Mutations in a nanobody designed against a Nocardiopsis peptidoglycan N-acetylglucosamine deacetylase

The starting design is a 118-residue nanobody (VHH) that cannot be placed reliably on its target, a peptidoglycan N-acetylglucosamine deacetylase from Nocardiopsis. All structures and binding effects described here are computational predictions, not measurements.

Target sequence: MHRAAVGGVLATTGLLSLTTLPAAAETERTTPDCDNVKCVALTFDDGPGRYTDELLDILDENDAKATFYLLGSKLDSYTEEVERMVDEDHEVGNHTWDHADLADLSAGEIKEDLDRTDKAIKDVTGQMPTTMRPPYGSLSDTARETIDKPMLLWDVDTLDWQHRDPETTVDIAAEETDEGSVLLFHDIHETTVDAIPDVLDTLSEDGYEFVTVDEMMGSEVESGSAYSDARSLD

Starting design: QVQLQESGGGLVQAGGSLRLSCAASGYSVLYLIVGWYRQAPGKEREFVAAIYTPRLTEYADSVKGRFTISRDNAKNTVYLQMNSLKPEDTAVYYCAARKSGGDTFDYWGQGTQVTVSS

Predicted complex (target, then binder):
Amino acid sequence: MHRAAVGGVLATTGLLSLTTLPAAAETERTTPDCDNVKCVALTFDDGPGRYTDELLDILDENDAKATFYLLGSKLDSYTEEVERMVDEDHEVGNHTWDHADLADLSAGEIKEDLDRTDKAIKDVTGQMPTTMRPPYGSLSDTARETIDKPMLLWDVDTLDWQHRDPETTVDIAAEETDEGSVLLFHDIHETTVDAIPDVLDTLSEDGYEFVTVDEMMGSEVESGSAYSDARSLD
Amino acid sequence: QVQLQESGGGLVQAGGSLRLSCAASGYSVLYLIVGWYRQAPGKEREFVAAIYTPRLTEYADSVKGRFTISRDNAKNTVYLQMNSLKPEDTAVYYCAARKSGGDTFDYWGQGTQVTVSS
Repeated sequence: MHRAAVGGVLATTGLLSLTTLPAAAETERTTPDCDNVKCVALTFDDGPGRYTDELLDILDENDAKATFYLLGSKLDSYTEEVERMVDEDHEVGNHTWDHADLADLSAGEIKEDLDRTDKAIKDVTGQMPTTMRPPYGSLSDTARETIDKPMLLWDVDTLDWQHRDPETTVDIAAEETDEGSVLLFHDIHETTVDAIPDVLDTLSEDGYEFVTVDEMMGSEVESGSAYSDARSLD
Repeated sequence: QVQLQESGGGLVQAGGSLRLSCAASGYSVLYLIVGWYRQAPGKEREFVAAIYTPRLTEYADSVKGRFTISRDNAKNTVYLQMNSLKPEDTAVYYCAARKSGGDTFDYWGQGTQVTVSS
């Protein structure tokens, strides 16, 4: 499932005749086969923000893909960064407009919030988000009945927002991750972004591949259901 | 809404052990930070222990090495194993929770009495 297009021009120096070399063409992403390799999904809540470009650089340098659950209220301030997420083959999902606890909202308010946020994400990225993550992991019966997307929770909470310590973030990720895990991070914190190179290195050494939620489990998740990992999809 | 129910309190001789349970309902303990607090007569409520993840736990100095907090996700329950109990551990023990990402412990159980006799 690996694709490359090759073509190009090479400039040579010296007395030789001009030669044409194939230009490097954009390669399409080859999605890892999660049936045959150990996949995990790194997920980042509450962006876009000040550290988004730095995080994207780190992911690109490590050939890792991730999922971003974005707040609609922040999109206008960081449109180029969000466009970059999609251009670099990351997934963008809906994290509500401004981090409301959905258990406090009526069905109509939930629908309005998610529709507004979906539209804002689609306007920036050209793509409708296929999944959402409820703030706090909070789902009332009303929310479960109203939400018309797969709902992505997590099975590894790094608590990066609480401890603000890169080493602790790495330790939790290293010790708690299994095949099919969904890891929760918050890239609005510098200490989180500082931890990611070591998270990637440590999990890579254990044989994990970093994929989007859609790549890992998207064909098997259902609208209106909540999921913490890929292991229960069978 | 999150509801918490403690159990396992009682009367125990000094040096003995008890295990307290905090059963949560209405929310998965996976997405909660759960702690134990205690209050002795005439004293302020004090922190005892908290569990953030199985790897990340916190203890008050007065109980460190004697108490162990743990979580059973399948039973949606948090435990406080209390060993080497002392008369000064006598208190009402409260389970408390906050949602992950929340600011404060907003959800409290009714409390369970622990009495340690000399």

Residues are numbered sequentially along each chain, not by an antibody scheme. Each candidate is made from the best design so far, the incumbent, and compared with it.

Candidate 1. P54K replaces a CDR2 proline whose contacts are unknown, given the uncertain starting pose. The mutation is predicted to be strongly stabilizing for binding, and the candidate becomes the incumbent. K54 lies against target D155 and E176, hydrogen-bonds to both backbones and forms a salt bridge with D155. A flexible, positive side chain probably anchors the loop in this acidic patch, despite the nearby positive charge of target R231.

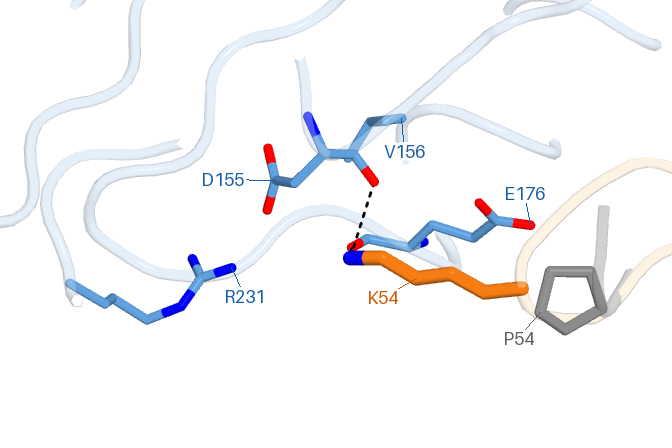
P54K with target D155, V156, E176 and R231; in close-ups the old side chain is gray, the new one orange and target residues blue. In every panel, a dashed line is a polar contact in that particular model; some don't hold up in repeat predictions, and the text doesn't count them.

Candidate 2. L56A shortens a CDR2 leucine that only grazes target L159, I172 and E176. For this binder, predicted association is heavily disfavored relative to the incumbent. No reliable pose remains. The leucine's slight contacts do not explain so large a loss, although it may support the shape of the loop.

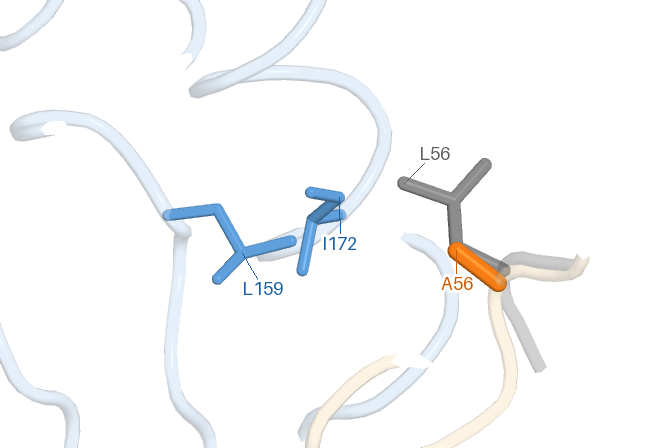
L56A laid onto the incumbent's pose, with target L159 and I172.

Candidate 3. G101P replaces a CDR3 glycine in light contact with target Y136 and W161. The modelled hold on the target becomes much looser. The pose shifts, and P101 rests against target W154. Binder I33 moves from target W161 to L159, while binder Y27 and T53 lose their packing on target S138 and L159, respectively. Proline's restricted backbone may force a rearrangement that the new contacts cannot repay.

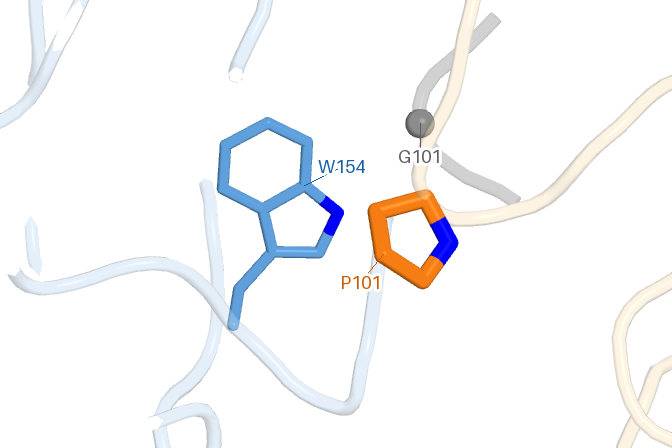
G101P with target W154, the old binder laid onto the new pose.

Candidate 4. Y31S removes a CDR1 aromatic ring that sits against target L153 and W154. With serine in place, binding is predicted to be far weaker than for the incumbent. S31 contacts target G137 and W154. New polar contacts appear elsewhere, but hydrogen bonds are lost from binder Y27 to the target Y136 backbone and from binder K99 to target S138. Serine may be too short to fill this site as far as L153.

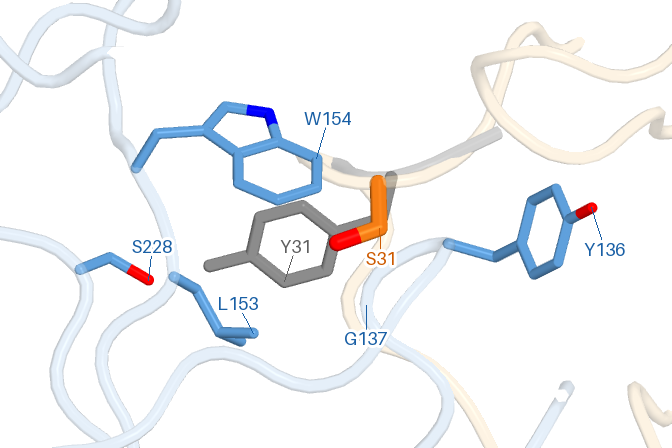
Y31S with target Y136, G137, L153, W154 and S228.

Candidate 5. K54A and G102K are made together. In CDR2, K54 engages target D155 and E176; in CDR3, G102 brushes target Y136 and W161. The pair is computed to underperform the incumbent by a wide margin. A54 meets target L159 and I172, while K102 lies on target Y136 and forms a salt bridge with D101. Binder T53 trades its contacts with target L159 and E176 for a hydrogen bond to D157. Loss of the K54 anchor is a plausible cause, but the two effects cannot be separated.

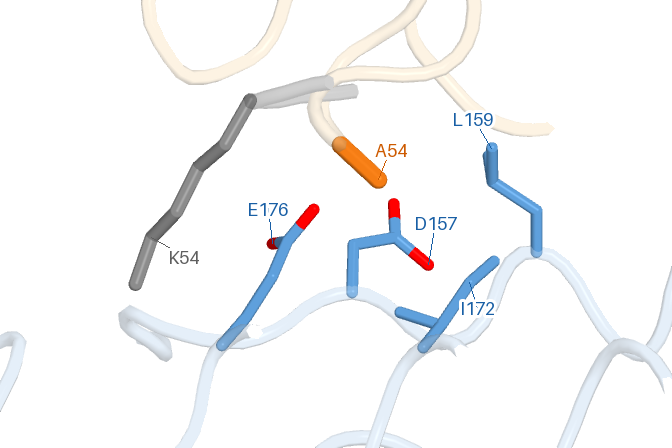
K54A with target D157, L159, I172 and E176, the old binder laid onto the new pose.

Candidate 6. K99T replaces a CDR3 lysine that forms a salt bridge with target D101, packs against Y136 and S138, and hydrogen-bonds to S138. The mutation severely compromises predicted affinity, and the binder can no longer be placed with confidence. Threonine has neither the charge nor the reach of lysine, which probably costs CDR3 an anchor.

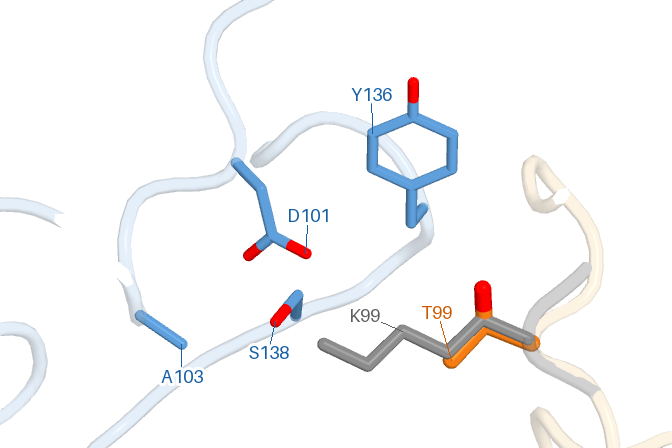
K99T laid onto the incumbent's pose, with target D101, A103, Y136 and S138.

Candidate 7. S100K replaces a CDR3 serine that hydrogen-bonds to target D157. The change is predicted to be strongly destabilizing for binding. No dependable pose emerges. Although lysine could in principle pair with aspartate, the site may have room only for a small side chain.

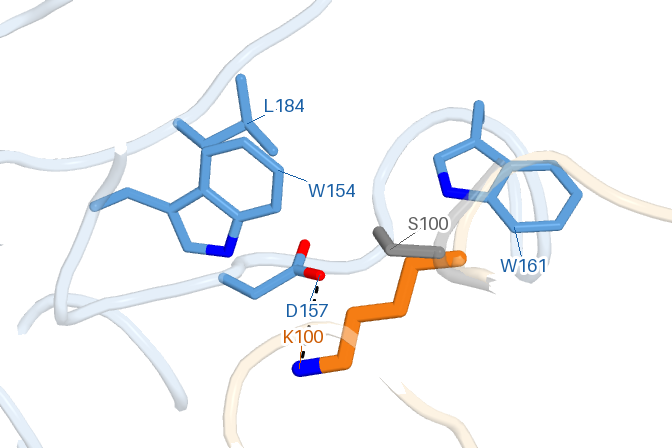
S100K with target W154, D157, W161 and L184.

Candidate 8. Y27M replaces a CDR1 tyrosine that rests on target S138 and hydrogen-bonds to the Y136 backbone. For the binder carrying methionine, predicted association is favored over the incumbent, and Y27M is carried forward with P54K. M27 lies against target G137 and S138. Its flexible side chain may fit this loop closely enough to outweigh the lost hydrogen bond.

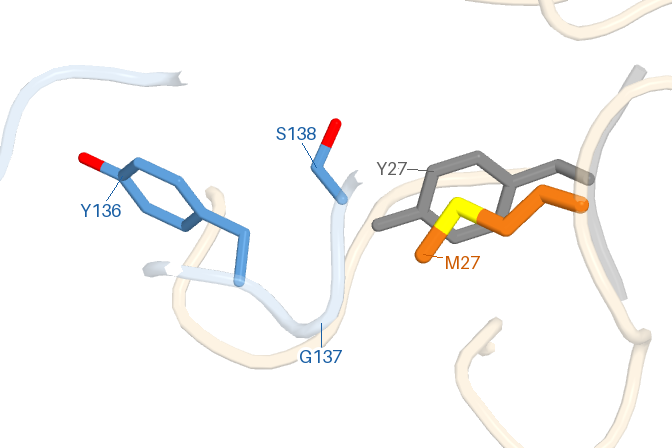
Y27M with target Y136, G137 and S138.

Candidate 9. T53S removes a methyl group from a CDR2 threonine that contacts target L159 and hydrogen-bonds to E176. The computed hold on the target is looser. S53 only skims target L159, I172 and E176. Despite gains elsewhere, binder K54 loses its salt bridge with target D155 and its hydrogen bond to the E176 backbone. Threonine's branched shape probably helps to seat both itself and the adjacent lysine.

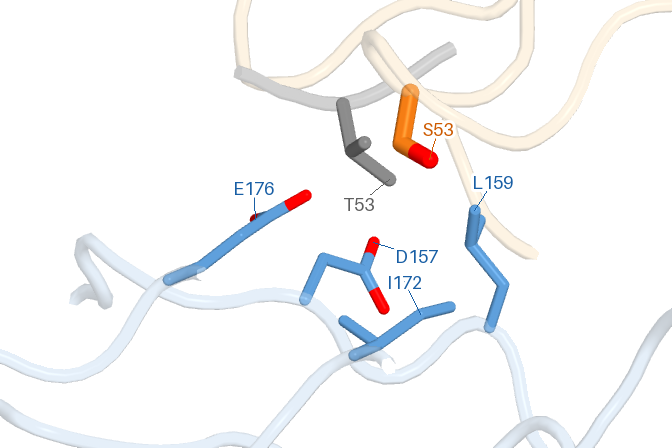
T53S with target D157, L159, I172 and E176.

Candidate 10. G102E adds an acidic side chain where the CDR3 glycine lightly touches target Y136 and W161. With glutamate in place, predicted binding is about the same, and the incumbent is retained. E102 packs against target Y136 but sits near the negative charge of D101, and binder R55 loses a hydrogen bond to the target E175 backbone. These costs may cancel the added packing.

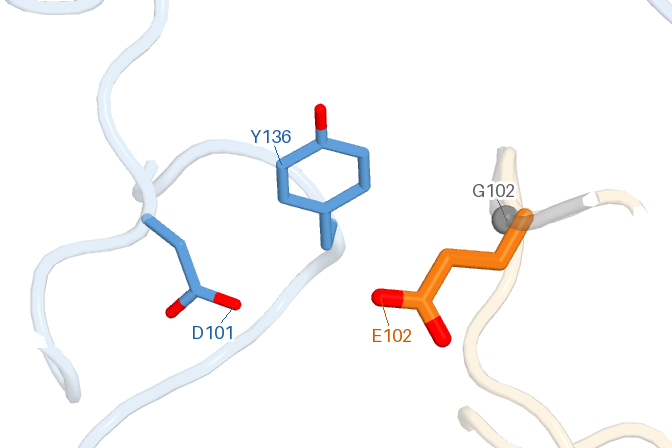
G102E with target D101 and Y136.

Candidate 11. T53Q puts a longer amide in place of the threonine that engages target L159 and E176. The candidate is predicted to underperform the incumbent. Q53 turns to target W154 and D155, hydrogen-bonding to W154, while binder Y31 loses its packing on that tryptophan. Binder K54 and R55 gain salt bridges with target D178, apparently without making up the loss. Together with T53S, this suggests that the position suits a compact, branched residue beside target L159.

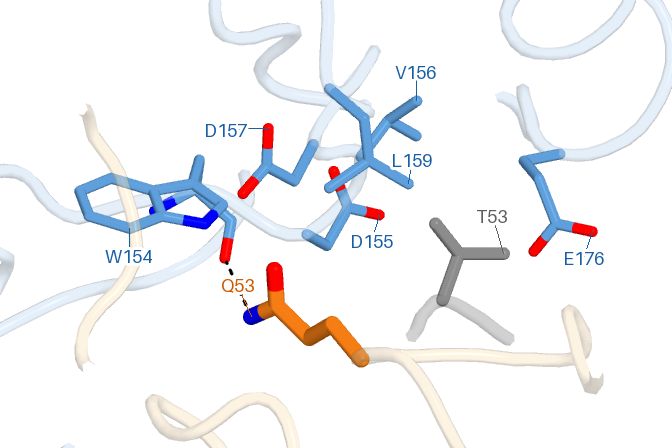
T53Q with target W154, D155, V156, D157, L159 and E176.

Candidate 12. G102I places a branched hydrocarbon at the glycine that grazes target Y136 and W161. The mutation boosts predicted affinity and joins P54K and Y27M in the incumbent. I102 packs against target Y136. Glutamate and lysine also reach this ring, so the advantage probably lies in covering it without bringing a charge into the interface.

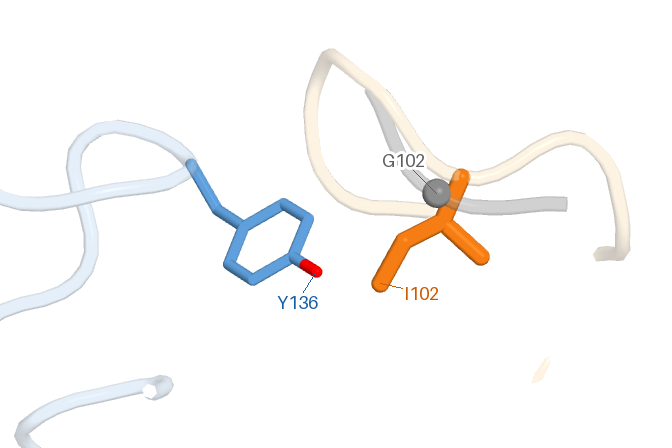
G102I with target Y136.

Candidate 13. Y52S and K54P alter CDR2 together. Y52 rests on target L159, and K54 makes its salt bridge with target D155 and a hydrogen bond to the E176 backbone. The pair is computed to be strongly destabilizing for binding. S52 scarcely reaches target L159 and Q162, and P54 scarcely reaches E176. Binder R55 also loses contacts with target E175 and E176. Restoring proline probably undoes the gain of candidate 1, although losing the tyrosine may contribute too.

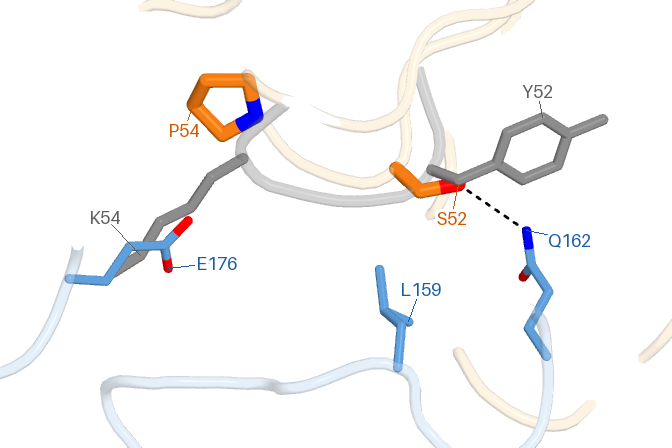
Y52S and K54P with target L159, Q162 and E176, the old binder laid onto the new pose.

Candidate 14. Y52D exchanges the CDR2 ring on target L159 for a short carboxylate. For this binder, predicted association is heavily disfavored relative to the incumbent, and its placement becomes uncertain. Aspartate is a poor partner for leucine and may also be repelled by the largely acidic site.

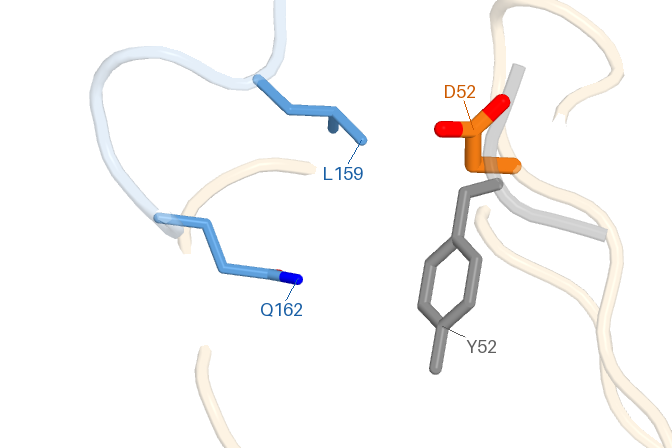
Y52D laid onto the incumbent's pose, with target L159 and Q162.

Candidate 15. G26T and Y31N alter CDR1 together. G26 makes marginal contact with target L139, and Y31 lies against target L153 and W154. The modelled hold on the target is tighter, and both mutations are kept. The T26 backbone hydrogen-bonds to target R144. N31 preserves the packing on L153 and W154 and adds hydrogen bonds to the target's W154 backbone and S228. Binder Q1 gains a hydrogen bond to target D104, and binder L30 meets target D155. Unlike serine, asparagine seems large enough to span the site while adding polar contacts, but neither mutation can be credited alone.

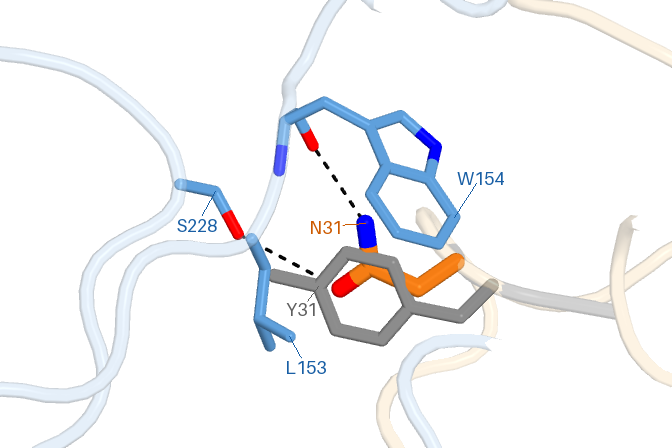
Y31N with target L153, W154 and S228.

The best design overall is candidate 15, which carries G26T, Y27M, Y31N, P54K and G102I. It is predicted to bind far better than the starting design, with a confidently modelled interface.

Final design: QVQLQESGGGLVQAGGSLRLSCAASTMSVLNLIVGWYRQAPGKEREFVAAIYTKRLTEYADSVKGRFTISRDNAKNTVYLQMNSLKPEDTAVYYCAARKSGIDTFDYWGQGTQVTVSS

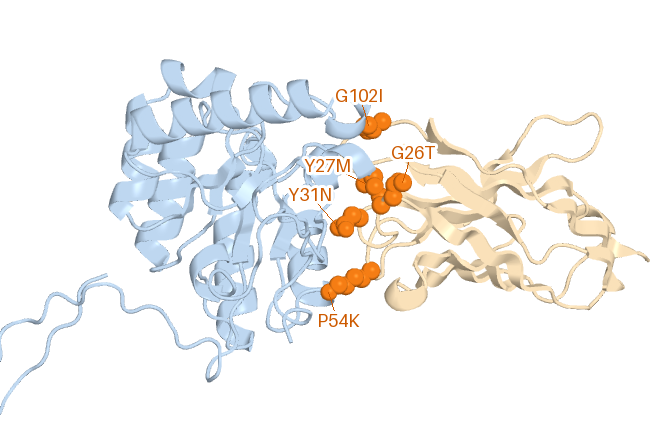
The final complex, with the target pale blue, the binder pale orange and side chains that differ from the start as orange spheres.

The predictions favor a binder with two positive anchors: K54 against target D155 and D178, and K99 against target D101. Binder R55 adds a salt bridge with target E175. Around these, they favor nonpolar packing, with binder Y52 and T53 on target L159, I102 on target Y136, and M27 on target G137 and S138. Polar residues of the right size complete the interface: a small S100 at target D157, and N31, tested only alongside T26, at target W154 and S228.

The predictions disfavor removing either lysine, shrinking L56, and making T53 smaller or longer. They also disfavor serine at binder position 31, aspartate at 52, lysine at 100 and proline at 101. On this acidic surface, added positive charge is expected to help only where it fits and leaves the existing contacts intact.